# Substitutions in a minibinder against a Mucilaginibacter nucleotidyltransferase family protein

A tryptophan, the second of an adjacent pair, stands in the middle of a helical site on the target, a nucleotidyltransferase family protein from Mucilaginibacter. Structures and outcomes here are computed predictions, not laboratory measurements.

Target sequence: MLHPIIQAQLPIIVRLFETHNVKRAYAFGSVINDNFNDSSDIDLLVDFDDTVNTLDRGRIWWDLHDELRSLFNREVDLLINGSLKNPYLRADIDEKKQLIYAA

Starting 82-residue binder: MSERSLLSEEERRRLLREFFELLEEYFERRRKQGLSMPSMIKQMKILYDFFMEDVGGDDPEFFEEAREMFMEFLRRLMRRYQ

Computed backbone of the complex, before any changes:
């Protein structure tokens, strides 16, 4: 079950992902466990559509990040799946992450 | 096969220059929004790693050149905003 902070905004979040070429998006970190509070960041992981070139993906990432920060009125840690280099962190996120959007 | 594995050396260098223009735009926008230097460096590193995964290929000379440019870019920003 998605955290209420995400669920309450889901229609808007889905439209943001659709208009920013996101193929899949996941939540992880405190927002998917019992530790989430008023000072917590929202941790998200996104995969972009393969057809978007490298520089456009960077520009789209920053725009999406701004929109999400504004929507949630708090910090958002927005990671790109291909950029996770720490194999232990990657494995932990992959084990626990929750799907929130798939195109 | 990665979409970028077929790029010529000239095309990869052009993309590298454009990438640092993007990072400069990104840095200025985040600075105006009040993000800390460590947070901005983390986010720029995420974009850099993604860029290099996409366009780097198996060219060690290009990788070293790009890494040196990124480190100098970061040093320049840190000197500007100590």

The tryptophan is target W62, and binder helices 1 and 2 lie against the surface around it. Every substitution is in the binder. Each mutant is built from and compared with the baseline, the best design so far.

1. L35F replaces a loop leucine that only grazes target R69. Introduced into this binder, it is a predicted improvement for binding and becomes the baseline. The ring rests on target H65 and R69, probably reaching a surface that leucine covers poorly.

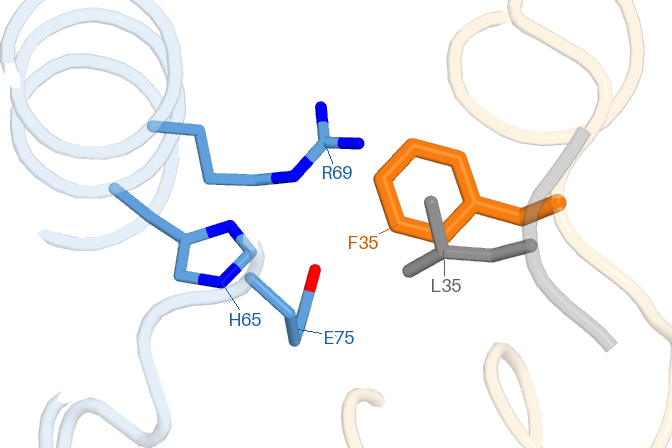
L35F near target H65, R69 and E75, with the old side chain gray, the new one orange and target residues blue. In every panel, a dashed line is a polar contact in that particular model; the text goes by what most predictions agree on, which may be fewer bonds.

2. F19Q replaces a helix 1 phenylalanine lying against target L55. In this model, it appears to leave the binder far worse at binding the target and is discarded. No reliable pose emerges, but a polar amide is presumably a poor partner for leucine.

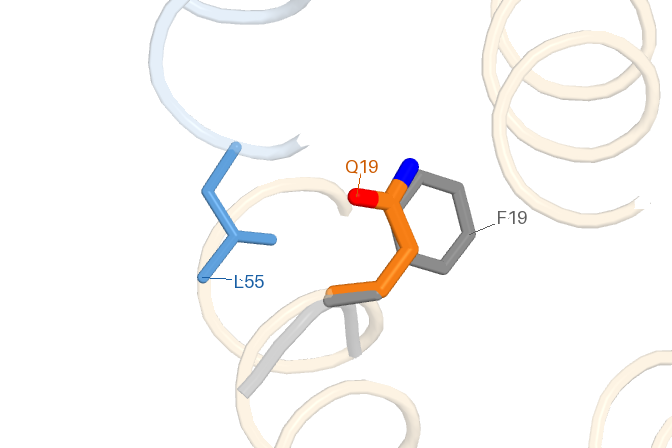
F19Q beside target L55.

3. L22M/S39H/F50D changes a helix 1 leucine touching target R59 and W62 and, in helix 2, a serine without steady contact and a phenylalanine against target R57 and I80. As far as predicted binding goes, the set is highly beneficial and is carried forward. Binder D50 forms a salt bridge with target R57 while still touching I80. Binder M22 lies on target G58 and R59, and the histidine has no steady partner. The new charge pair is a plausible cause, though the three substitutions are not separated here.

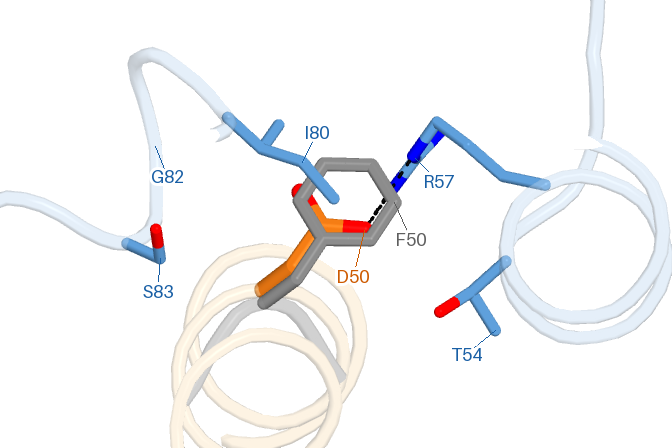
F50D among target T54, R57, I80, G82 and S83.

4. L47S shortens a helix 2 residue that meets target G58, W61 and W62. It is predicted to be a neutral change for binding and is not kept. Serine still touches both tryptophans and hydrogen-bonds to target W62, perhaps offsetting the lost nonpolar surface.

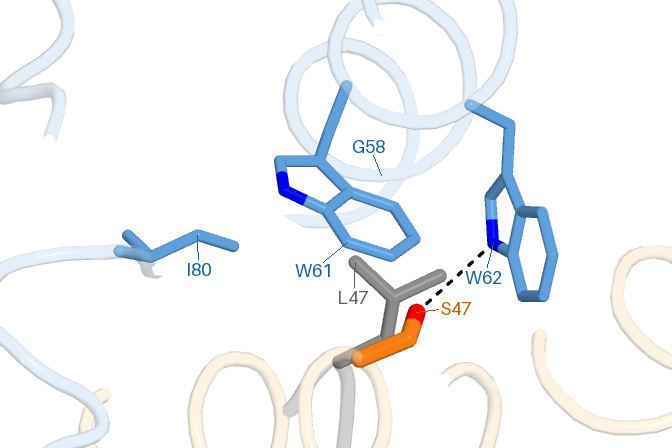
L47S near target G58, W61, W62 and I80.

5. R30K/D49N/F51M alters a helix 1 arginine engaging target W62, H65 and D66, a helix 2 aspartate against target S83 and K85, and a nearby phenylalanine on target T54. In this model, the mutant appears worse at binding, so the baseline stands. Lysine keeps the salt bridge to target D66 but loses the packing and hydrogen bond with H65. The other two positions keep their partners, which suggests that this uncompensated loss contributes.

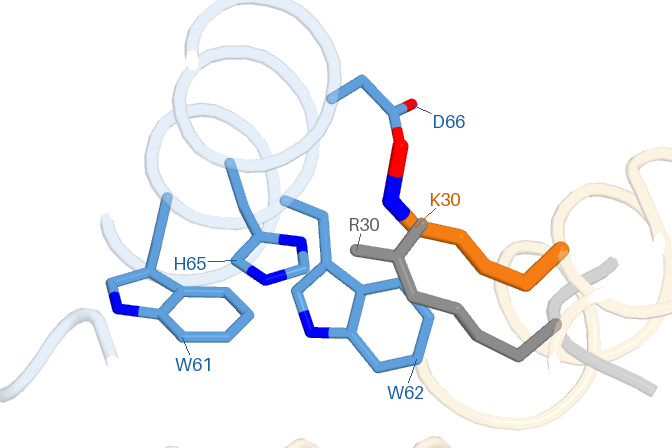
R30K near target W61, W62, H65 and D66.

6. F19L/L23F/Y26R changes helix 1 residues that respectively touch target L55, graze W62, and lie on R59 and W62. For predicted binding, the combination is beneficial and joins the baseline. Binder R26 stays on target W62 and adds a salt bridge to D63, a possible source of the gain. Binder L19 preserves the nonpolar contact with target L55, while binder F23 remains marginal. Elsewhere, binder H39 and M44 now reach target E75 and W62, respectively.

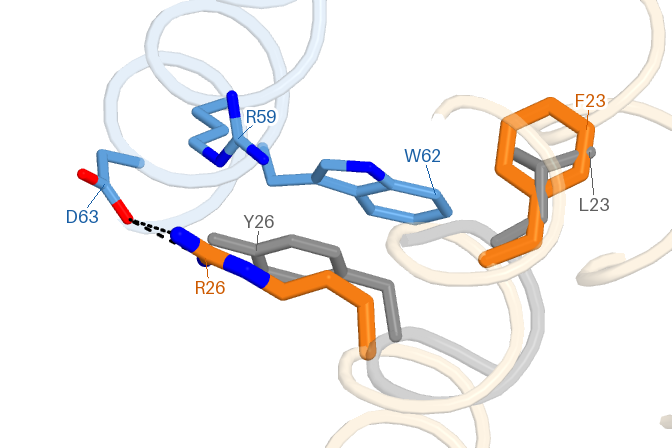
Y26R and L23F near target R59, W62 and D63.

7. E11Q/M44F/M78R changes one residue in each of the three helices; only binder M44 has a steady partner, target W62. Introduced together, they are a neutral change for predicted binding and are not retained. Phenylalanine meets the same tryptophan, apparently adding little, and the other two still lack steady contacts.

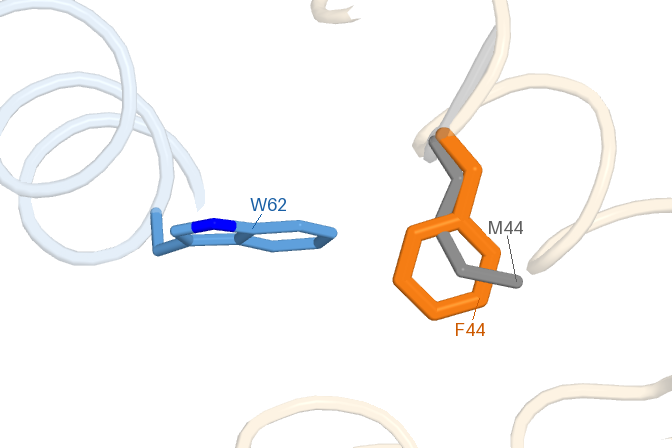
M44F beside target W62.

8. E18Q removes the charge from a helix 1 residue resting on target L55. In this model, the binder appears no better or worse at binding, and the baseline stays. Glutamine makes the same contact, which probably does not depend on charge.

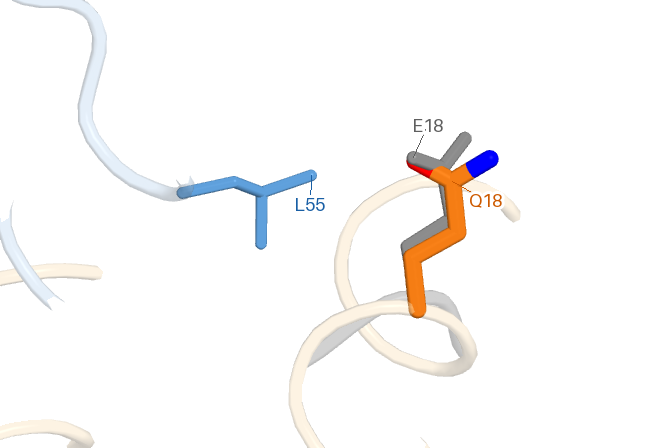
E18Q beside target L55.

9. D50V replaces the aspartate that pairs with target R57 and touches I80. As far as computed binding goes, it is detrimental and is dropped. Valine still touches target I80 but cannot form the salt bridge, and contacts with target H65 also diminish. This single substitution supports a role for negative charge at binder position 50.

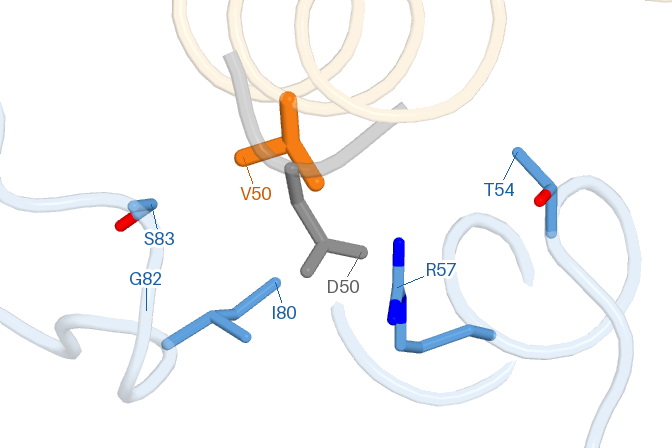
D50V among target T54, R57, I80, G82 and S83.

10. E11Q alone alters a helix 1 position without steady target contact. It is a neutral change for predicted binding and is left out. Glutamine finds no partner either, consistent with a position outside the interface.

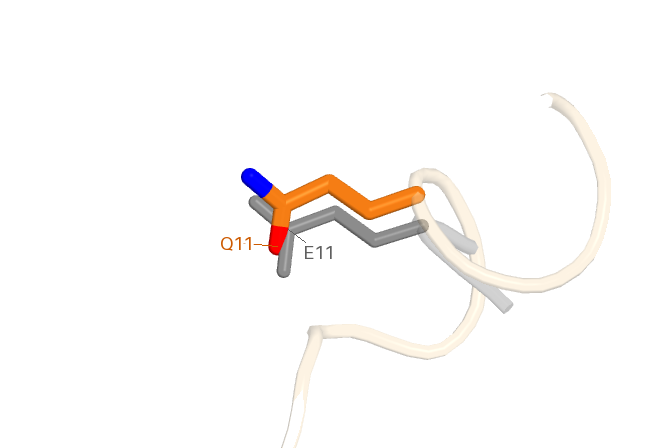
E11Q, with no target residue close enough to draw.

11. E18R/F35V/D54E changes the glutamate on target L55, the loop ring on target H65 and R69, and a helix 2 aspartate paired with target R57. The modelled binder appears to bind about as well as before, and the baseline is unchanged. Arginine keeps the contact with target L55, while valine only brushes R69 and E75. Binder E54 retains the salt bridge and adds contact with target T54, which may balance the loss at the loop.

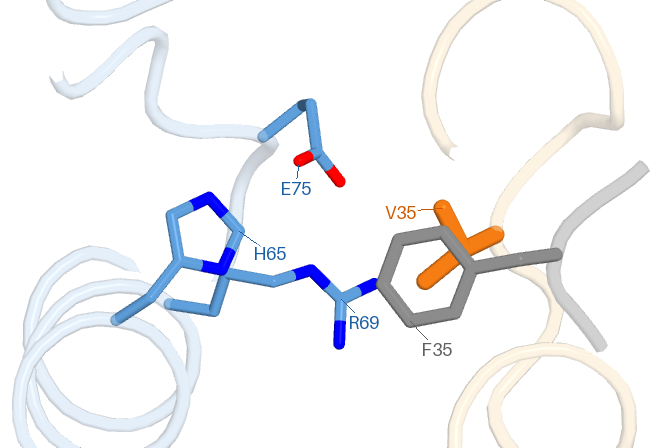
F35V near target H65, R69 and E75.

12. L15I/M22Q/R30K alters helix 1 residues touching, in turn, target L55, the G58 and R59 pair, and the W62, H65 and D66 patch. For predicted binding, the set is detrimental and is discarded. Isoleucine keeps its contact, and glutamine hydrogen-bonds to target W62 and the backbone of L55 and R59. Lysine again loses target H65. That loss, or the cost of burying an amide, could outweigh the new bonds.

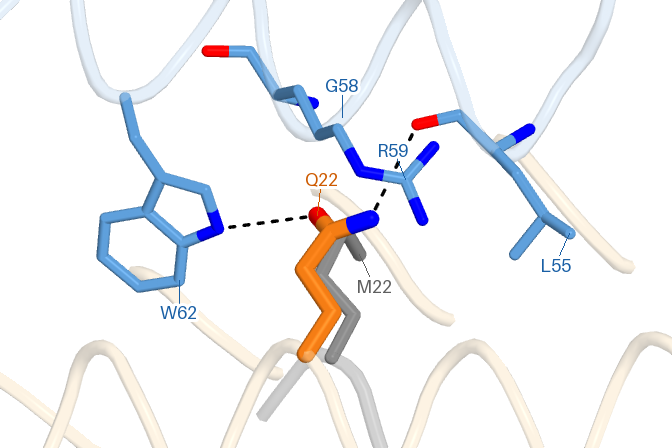
M22Q near target L55, G58, R59 and W62.

13. R30D/Q43Y/G56A changes the same arginine and, in helix 2, a glutamine on target W61 and W62 and a glycine without steady contact. Introduced into this binder, the set is predicted to be neutral for binding and is not adopted. Aspartate hydrogen-bonds to target W62 but sits near the like charge of D66. Tyrosine keeps both tryptophans, reaches target H65 and hydrogen-bonds to E75, possibly compensating for the missing arginine.

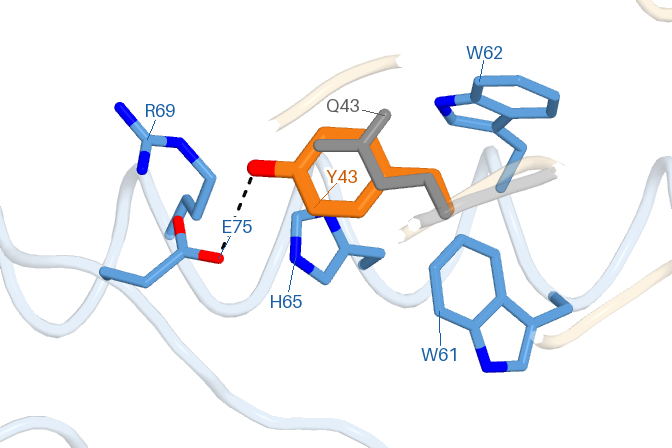
Q43Y among target W61, W62, H65, R69 and E75.

14. K45N replaces a helix 2 lysine with no steady target partner. In this model, binding appears neither better nor worse, so lysine stays. Asparagine also makes no lasting contact, which likely explains the indifference.

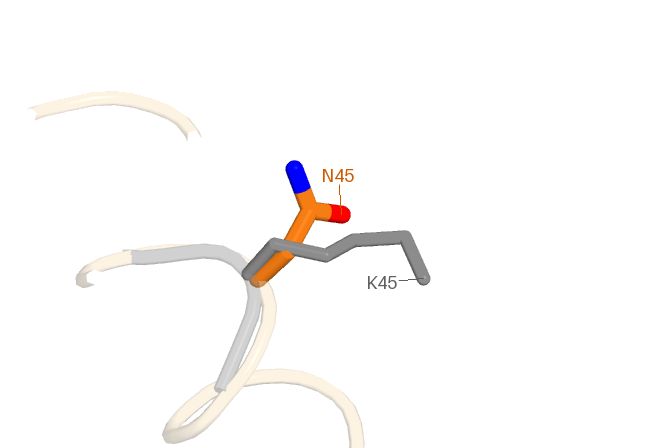
K45N, with no target residue near enough to show.

15. R30D/Q43Y/D50Y replaces the arginine on target W62, H65 and D66, the glutamine on the tryptophan pair, and the aspartate paired with target R57. As far as predicted binding goes, it is severely detrimental and is rejected. Binder Y50 lies against target F48, R57 and I80 without a salt bridge, and binder D30 scarcely reaches target W62. Since R30D/Q43Y is tolerated in mutant 13, D50Y is the likeliest cause.

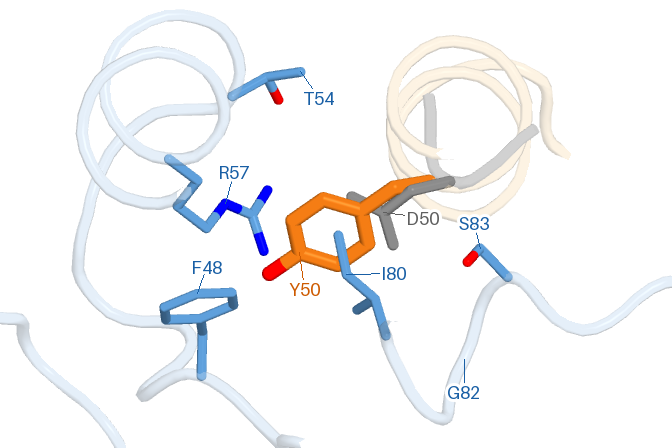
D50Y among target F48, T54, R57, I80, G82 and S83.

16. M22L/R30D/Q33E changes the methionine on target G58 and R59, the arginine on target W62, H65 and D66, and a helix 1 glutamine grazing target D66. The combination is a predicted setback for binding and is not kept. Leucine adds contact with target W62, but neither new acid finds a firm partner, and binder F35 loses target H65. Binder R26 and R29 pair with target D66, apparently without making up for the lost arginine.

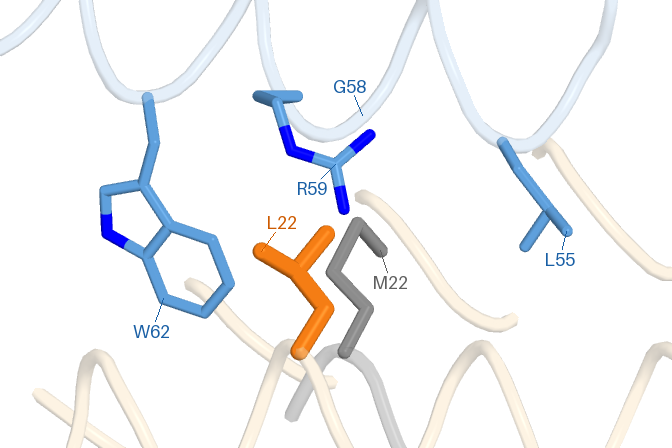
M22L near target L55, G58, R59 and W62.

17. E18Q/D49V/D50T removes three acids, the first on target L55, the second on S83 and K85, and the third on R57 and I80. In this model, the binder appears far worse at binding, and the baseline holds. Glutamine keeps its contact, valine has no steady partner, and threonine only skims target R57, I80 and S83. E18Q alone is neutral, so the two helix 2 substitutions are probably responsible.

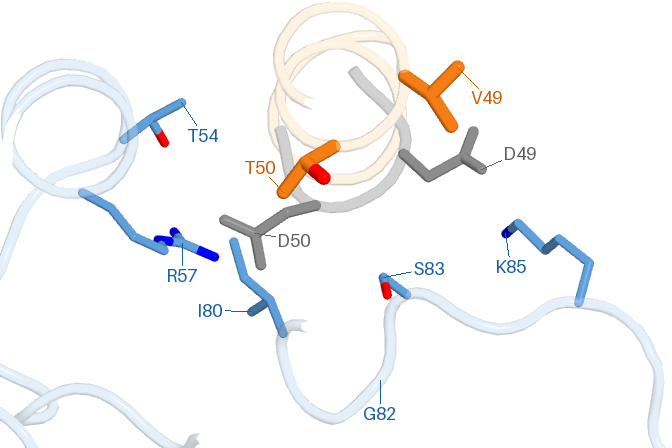
D50T and D49V among target T54, R57, I80, G82, S83 and K85.

The best design is mutant 6, which carries F19L/L22M/L23F/Y26R/L35F/S39H/F50D. It is predicted to bind far better than the starting design, with a confidently modelled interface.

Final sequence: MSERSLLSEEERRRLLRELFEMFEERFERRRKQGFSMPHMIKQMKILYDDFMEDVGGDDPEFFEEAREMFMEFLRRLMRRYQ

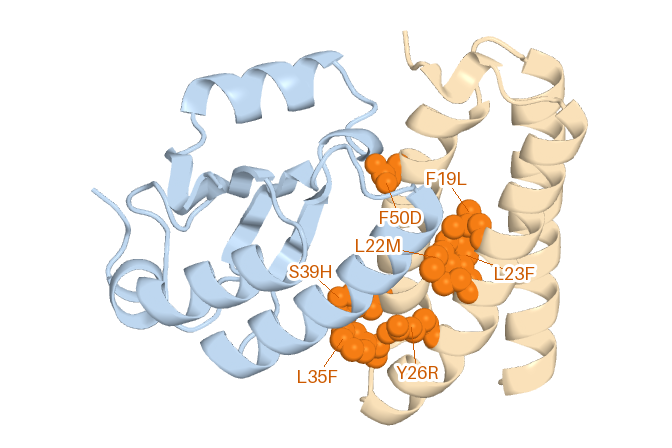
The final complex, with the target pale blue, the binder pale orange and side chains that differ from the start as orange spheres.

The predictions favor a binder that covers target L55, W61 and W62 and matches the charges around them. The clearest preference is for aspartate at binder position 50, facing target R57. Arginine suits position 30, where it spans target W62, H65 and D66; its replacement is tolerated only in a mutant where tyrosine at position 43 reaches target H65. Position 19 calls for a nonpolar side chain such as leucine or phenylalanine. Phenylalanine improves on leucine at position 35, although valine is tolerated in one combination. Methionine at 22 and arginine at 26 belong to favorable sets, without separate evidence of their worth.

Binder positions 11, 18, 45 and 47 accept the single substitutions tried, with no predicted gain. The changes to avoid are a polar residue at 19, an uncharged residue at 50, and loss of the arginine at 30 without new coverage of target H65.